# Side-chain chemistry of a nanobody against nucleoid-associated protein DC049_02235

The starting design was a nanobody modelled with all three CDR loops against the Spirochaetota nucleoid-associated protein DC049_02235, or possibly one domain of it. All structures and outcomes here are computed predictions, untested by experiment.

Target sequence: MFPDMHKLAKLAMDLQQNISRTEKEMAAMEFEASAGGDMVKVKINGQHRLVAVKISDELFAGQDREMLEDLLIAAFNQAQELAEKAKNDIIKKTAGSIDPSVIGKFT

Starting design: QVQLVESGGGLVQAEGSLRLSCLVSGDIKGIITMGWYRQAPGKQREFVARIRNSRSIRYADSVRGRFTISKDNSKKTLYLQMGSLQPEDTAVYYCRLVSEKDYWGQGTQVTVSS

Predicted starting complex, target first:
């Protein structure tokens, strides 16, 4: 009499487990990217937060503010792309544990 | 392997014009900026002009209004149109491309006679 409510409850549980599993796997990961060779390196964690920034001595001594700003943006965006790819790969792995008939009703 | 090859330098009289070219060979991903630098004898290398991948353009104050940077993506070539040249513009001009790495050309000599 309530197949839609049963399917909704199972979907909610499966989604919560997928989210929790993804967060656990991401929590152990860090992502590093650089721009301009060794001029700027950025590291972020699995929660997309900056952990480290390294600026080369040569770039710093050259006092090129605009170059530093551009390289920081590029390195940070690249690190975020790496993290997003890793998250999507984890999601694809764990999506196989969710009943496909329930997923199809939300898409 | 990426290479930058400058051309178009030479001797020109004051108030004259030159166009420099920088041919980019090889496969470059994620270009951040391309630009021109110059080094006069006995001086440190200085910024001249840059064009960002976002297409914003910046010039050194000493060349603003006289020089124009542009690029042709189909020819993989960066240009510097230099007008109203003065003896103070005499230098070796270098092409620079910054992406995942920092690439420099070998330079082309520009000499402006009075």
């Amino acid at each position: 009499m309530f197949p839609d409510m049963h399917k909704l409850a199972k979907l909610a549980m499966d989604l919560q487990q997928n989210i929790s599993r993804t967060e656990k796997e991401m929590a152990a990961m860090e992502f590093e990217a650089s721009a301009g060779g060794d001029m700027v390196k950025v590291k972020i964690n699995g929660q997309h937060r900056l952990v480290a920034v390294k600026i080369s001595d040569e770039l710093f001594a050259g006092q090129d503010r605009e170059m530093l700003e551009d390289l920081l943006i590029a390195a940070f965006n690249q690190a975020q792309e790496l993290a997003e790819k890793a998250k999507n790969d984890i999601i694809k792995k764990t999506a196989g544990s969710i009943d496909p008939s329930v997923i199809g009703k939300f898409t | 392997q990426v290479q930058l090859v400058e051309s178009g330098g030479g001797l020109v009289q004051a108030e004259g014009s030159l166009r420099l070219s920088c041919l980019v060979s090889g496969d470059i991903k994620g270009i951040i900026t391309m630009g021109w630098y110059r080094q006069a004898p006995g001086k440190q290398r200085e910024f001249v002009a840059r064009i960002r991948n976002s297409r914003s353009i910046r010039y050194a104050d000493s060349v603003r209004g006289r020089f124009t940077i542009s690029k042709d993506n189909s020819k993989k070539t960066l240009y510097l149109q230099m007008g109203s040249l003065q003896p103070e513009d005499t230098a070796v001009y270098y092409c620079r491309l910054v992406s995942e790495k920092d690439y420099w050309g070998q330079g082309t000599q520009v000499t402006v006679s009075s």

Numbering is sequential along each chain, with no antibody scheme. In CDR2, R50 formed salt bridges with target D64 and E66, and R52 with target E66 and D70. CDR1's I32 rested on target D70 and A74, in a helix. In CDR3, V98 lay against target M67, S99 and E100 made backbone hydrogen bonds with target loop residues G36 and G37, and D102 touched target G36 and M39.

Each design was made from the running best and compared with it. Residues belong to the binder unless marked as the target's.

1. Summary for N53S and S99T: a predicted improvement. CDR2 position 53 had no lasting contact either way, and T99 kept the backbone bond to target G36. I32 gained target L71 while V98 lost its packing on target M67. These shifts did not clearly explain the gain, but both mutations entered the running best.

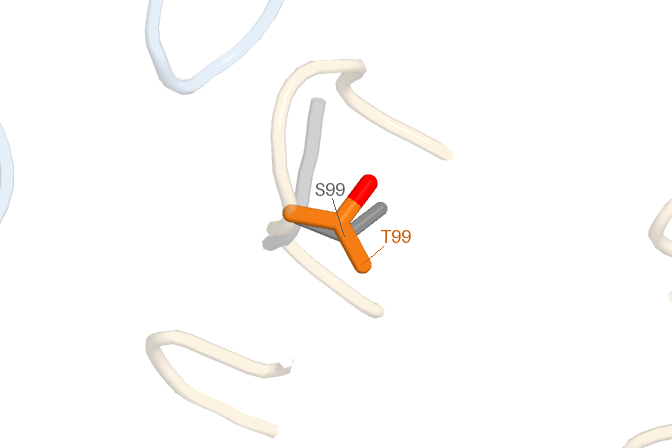
S99T, with no target residue near enough to draw; close-ups show old side chains gray, new ones orange and target residues blue. Here and below, any dashes link polar atoms that lie close in one sampled model; the discussion ignores those that don't recur across predictions.

2. Consider I32T, R50Y, R52H and R58G, which made predicted binding far worse. The design could not be placed reliably. All three CDR2 arginines had formed salt bridges with target E66, so stripping positive charge from this acidic patch was a likely cause.

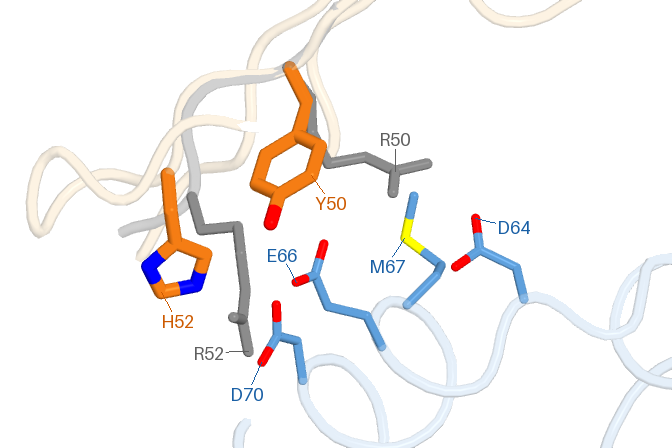
R52H and R50Y overlaid on the earlier pose, with target D64, E66, M67 and D70.

3. Given R52N, R58T, R96W and T99I, the model expected greatly diminished binding. No dependable arrangement emerged. Neutral asparagine and threonine could not replace the salt bridges to target E66. CDR3's R96 had only grazed target M39 and M67.

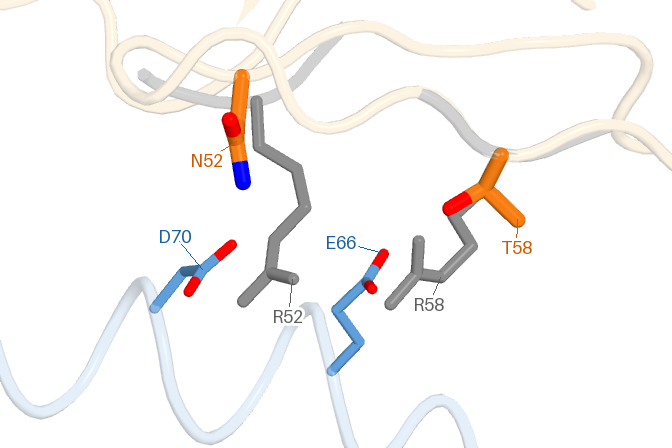
R52N and R58T overlaid on the earlier pose, with target E66 and D70.

4. Summary for I32V, R50Y, E100F and D102V: a large predicted setback. The binder's position became uncertain. R52 remained, but tyrosine lacked R50's charge, and valine offered less surface than I32 had laid on target D70, L71 and A74. The two CDR3 changes beside the target's glycine loop may also have contributed.

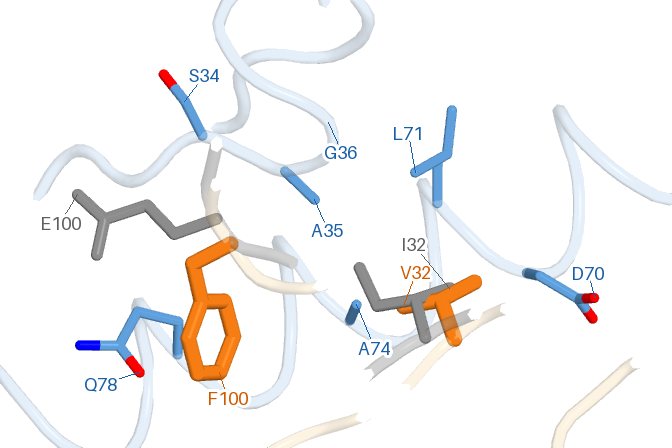
E100F and I32V, with target G36, D70, L71, A74 and Q78.

5. Consider T33I, R58Q, V98I and T99I, which sharply weakened predicted binding. The complex was too uncertain to read. CDR1's T33 had rested on target M67, where a larger residue might crowd, and glutamine removed R58's charge beside target E66. No single cause could be isolated.

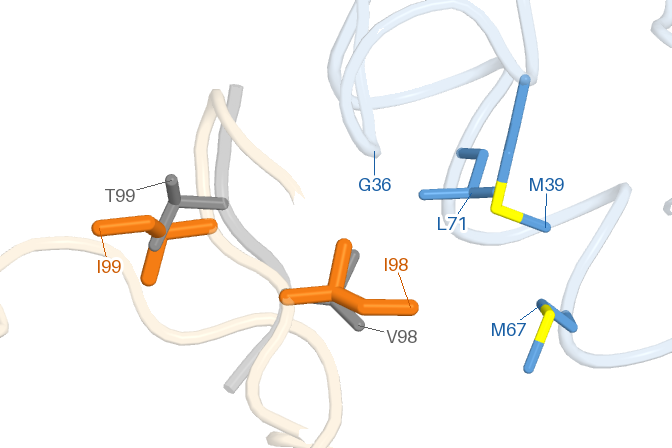
V98I and T99I, with target G36, M39, M67 and L71.

6. Given R52K, K101R and D102Y, the model expected much poorer binding. It settled on no convincing placement. Lysine kept the charge but lacked the broad guanidinium group with which R52 had bridged target E66 and D70. Bulky tyrosine, replacing D102 against target G36 and M39, was another suspect.

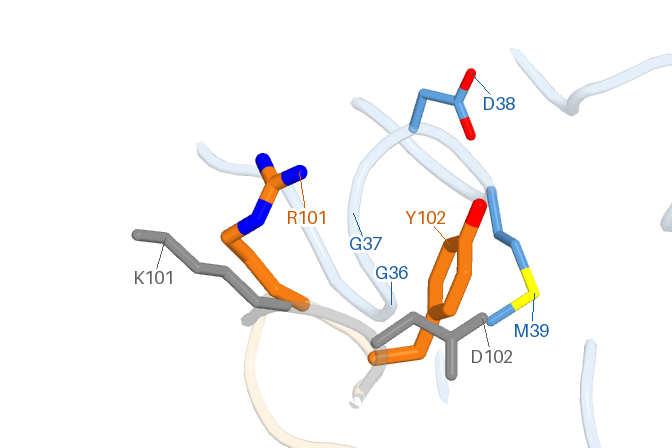
D102Y and K101R overlaid on the earlier pose, with target G36, G37, D38 and M39.

7. Summary for R50S and R52M: a severe predicted setback. No trustworthy pose resulted. Only these two arginines changed, so at least one apparently mattered, probably through salt bridges to target D64, E66 and D70.

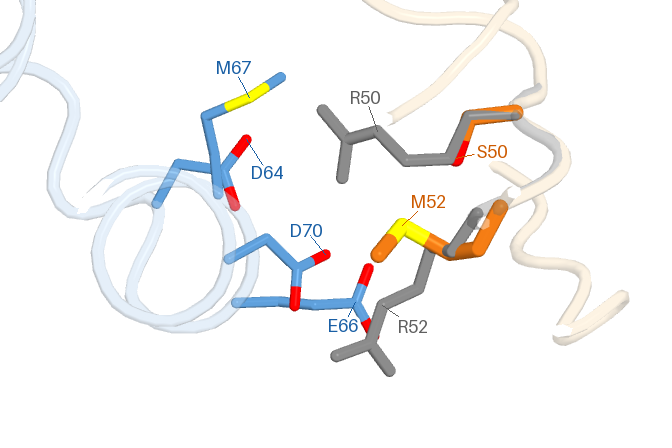
R52M and R50S overlaid on the earlier pose, with target D64, E66, M67 and D70.

8. Consider V98I, E100Q and D102S, which improved predicted binding. Where V98 had only brushed the target, I98 nestled against target M39 and M67. Q100 kept the backbone bonds to target G36 and G37 and added contact with target Q78, while S102 made less contact than D102. S56 gained a hydrogen bond to target E66, R58 traded its salt bridge there for target D64 and the G62 backbone, and I32 left target A74. Better hydrophobic fit and less negative charge near an acidic surface may both have helped. All three mutations were carried forward.

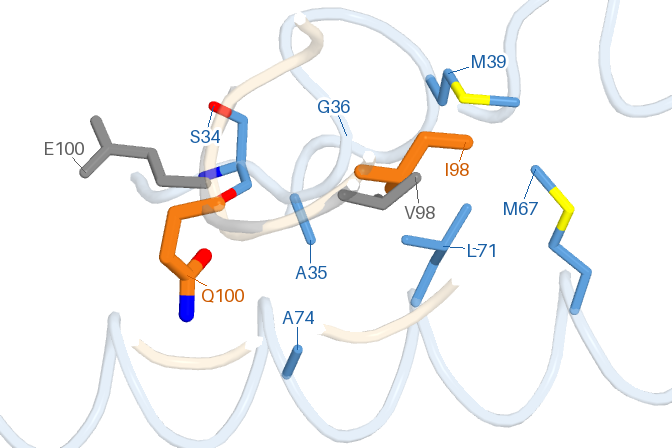
E100Q and V98I, with target G36, M39, M67, L71 and A74.

9. Given R52H, I98D and S102H, the model expected a steep fall in binding. It could not position the design confidently. Mostly neutral histidine was a poor substitute for R52's salt bridges, and aspartate put a charge where I98 had met the target's methionines.

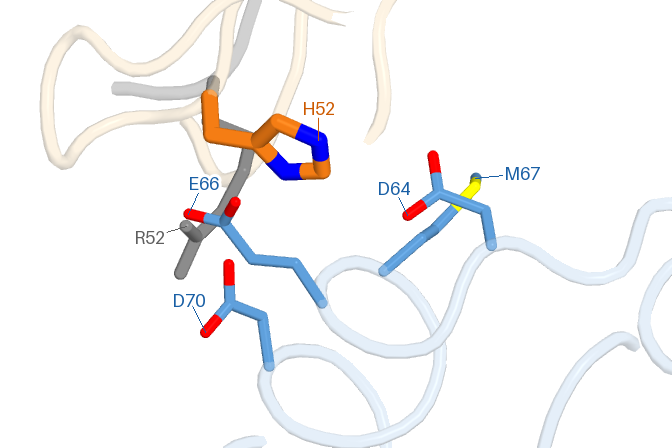
R52H, with target D64, E66, M67 and D70.

10. Summary for T33N, R52F, R58K and I98E: a major predicted setback. The binding geometry was unresolved. Phenylalanine could form no salt bridge, and positions 33 and 98, both previously against target M67, became more polar, which probably suited that hydrophobic surface badly.

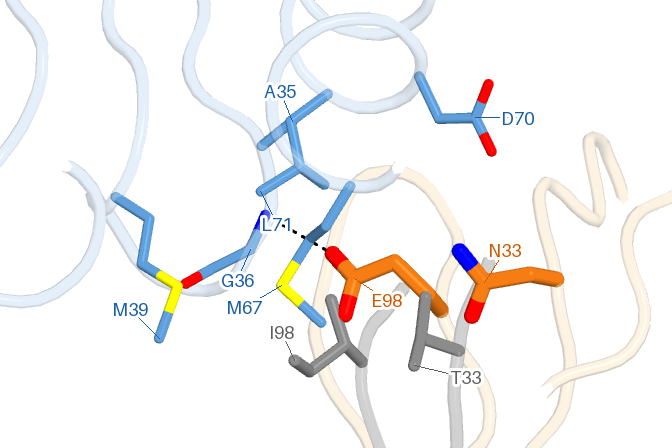
I98E and T33N, with target M39, M67, D70 and L71.

11. Consider T33A, R55G, R58K and K101D, which strengthened predicted binding. A33 still touched target M67, and K58 stayed against target D64 but lost the bond to target G62. Position 55 remained out of steady contact, and 101 still skimmed the target's glycine loop. R50 gained target M67 and S102 gained target G36, perhaps reflecting a snugger fit. All four mutations joined the running best, with no separable credit.

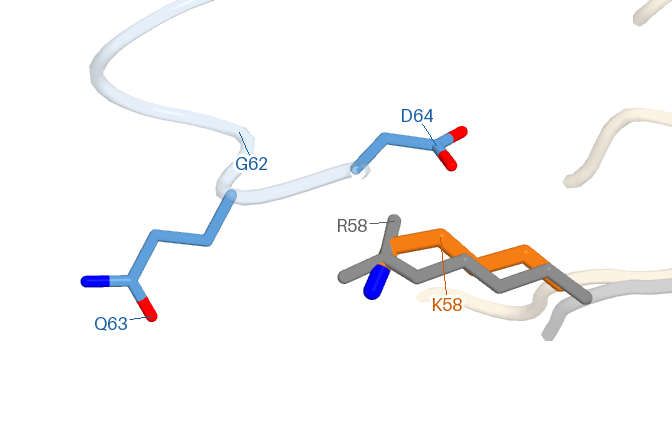
R58K, with target G62, Q63 and D64.

12. Given K58N, R96Y and D101S, the model expected far weaker binding. No reliable complex was found. In the running best, R96 formed a salt bridge with target E58 and K58 lay against target D64, so two positive charges beside acids had been removed.

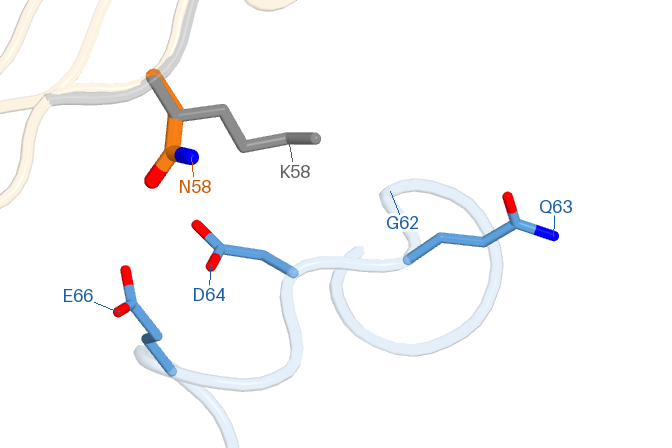
K58N overlaid on the earlier pose, with target G62, Q63, D64 and E66.

13. Summary for R52A, S56R, T99S and D101E: a large predicted setback. A52 scarcely reached target D70. R56 took over the salt bridges to target E66 and D70, and contacts at 99 and 101 held. However, R50 lost target E66, I32 lost target D70, and Q100 lost a hydrogen bond to the target's A74 backbone. Relocating the arginine apparently could not preserve the surrounding network.

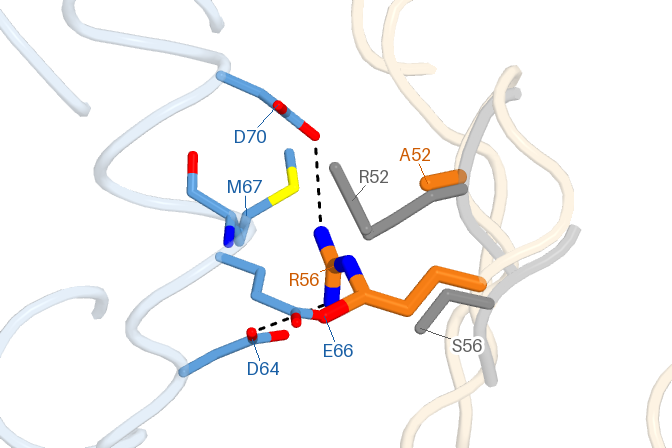
S56R and R52A, with target D64, E66, M67 and D70.

14. Consider I32M, R50K and D101N, which worsened predicted binding. M32 added contact with target A74, and N101 stayed peripheral. K50 kept target D64 but lost target E66 and M67, while R52 swapped target D70 for D64. New hydrogen bonds from S54 and Q100 apparently did not compensate. Arginine's wider reach at 50 may have organized the patch.

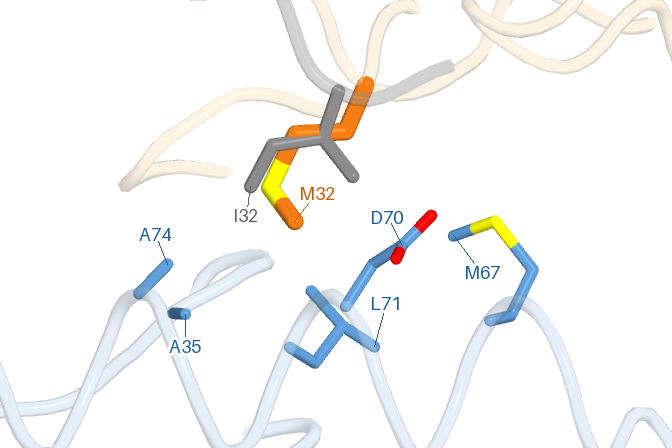
I32M, with target M67, D70, L71 and A74.

15. Given I32W, R52P, R96V and S102T, the model expected heavily diminished binding. The pose was indeterminate. The arginines serving target E58, E66 and D70 were gone, proline may have distorted CDR2, and tryptophan may have crowded the target helix.

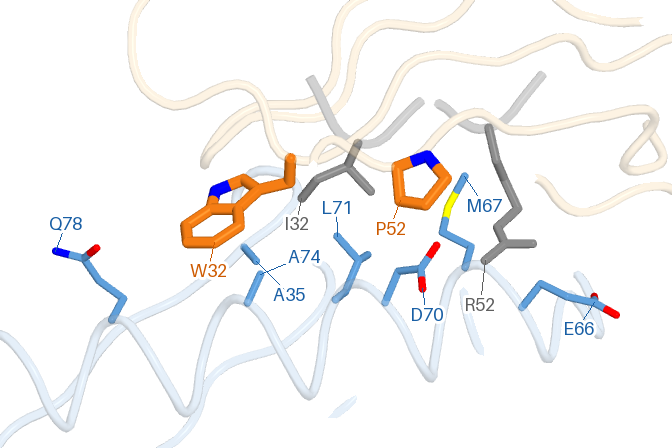
I32W and R52P, with target E66, M67, D70, L71 and A74.

16. Summary for R52K, R96F and T99M: a pronounced predicted setback. K52 retained both salt bridges and M99 the backbone bond, but F96 had no stable contact. Framework residues Y37 and R45 engaged target E58, while I32 lost target D70 and L71 and Q100 lost its bond to target A74. The binder may have shifted without R96's anchor.

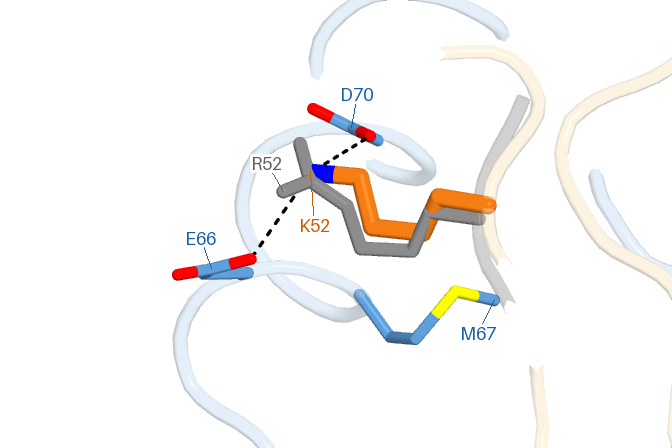
R52K, with target E66, M67 and D70.

17. Consider R52S, S56H, I98L and D101T, which left predicted binding much weaker. L98 kept both target methionines, and T101 remained marginal. S52 hardly reached target D70, and H56 leaned on target E66 without the former hydrogen bond. Losing R52's salt bridges was the likeliest cause.

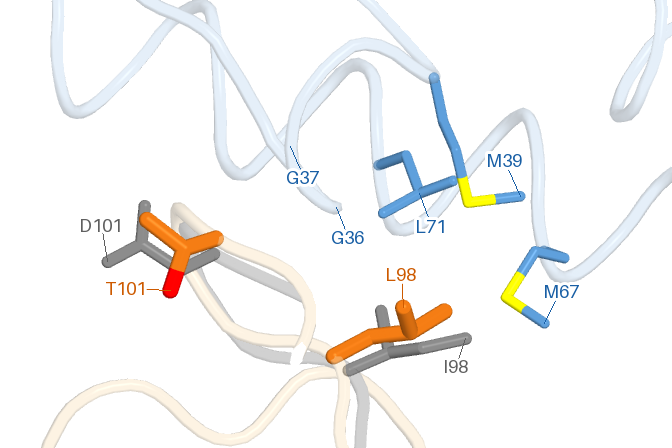
I98L and D101T, with target G36, G37, M39, M67 and L71.

The best overall was design 11, carrying T33A, N53S, R55G, R58K, V98I, S99T, E100Q, K101D and D102S. Its predicted binding was far better than the starting design's, with moderate confidence in the interface.

Final design: QVQLVESGGGLVQAEGSLRLSCLVSGDIKGIIAMGWYRQAPGKQREFVARIRSSGSIKYADSVRGRFTISKDNSKKTLYLQMGSLQPEDTAVYYCRLITQDSYWGQGTQVTVSS

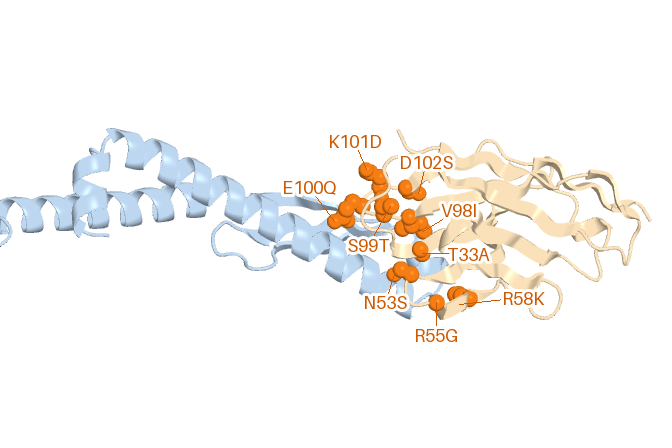
The final complex, with the target pale blue, the binder pale orange and side chains differing from the start as orange spheres.

The predictions favored three features, though mutations always came in groups and individual roles remain inferences. The first was positive charge placed at the target's acids: R50 and R52 for target D64, E66 and D70, and R96 for target E58. Every design replacing one of these arginines fared worse, even with lysine at 50 or 52. S56 and K58 supported this patch.

The second was moderately sized hydrophobic contact: I32 on target D70 and L71, small A33 on target M67, and I98 on target M39 and M67. The third was backbone pairing of T99 and Q100 with target G36 and G37, with Q100 also reaching target A74 and Q78, and small S102 alongside.

The predictions argued against neutralizing or relocating the key arginines, putting acids at 98, or adding bulk at 32, 33, 99 or 102. Positions 53, 55 and 101 made little contact and appeared freer to vary.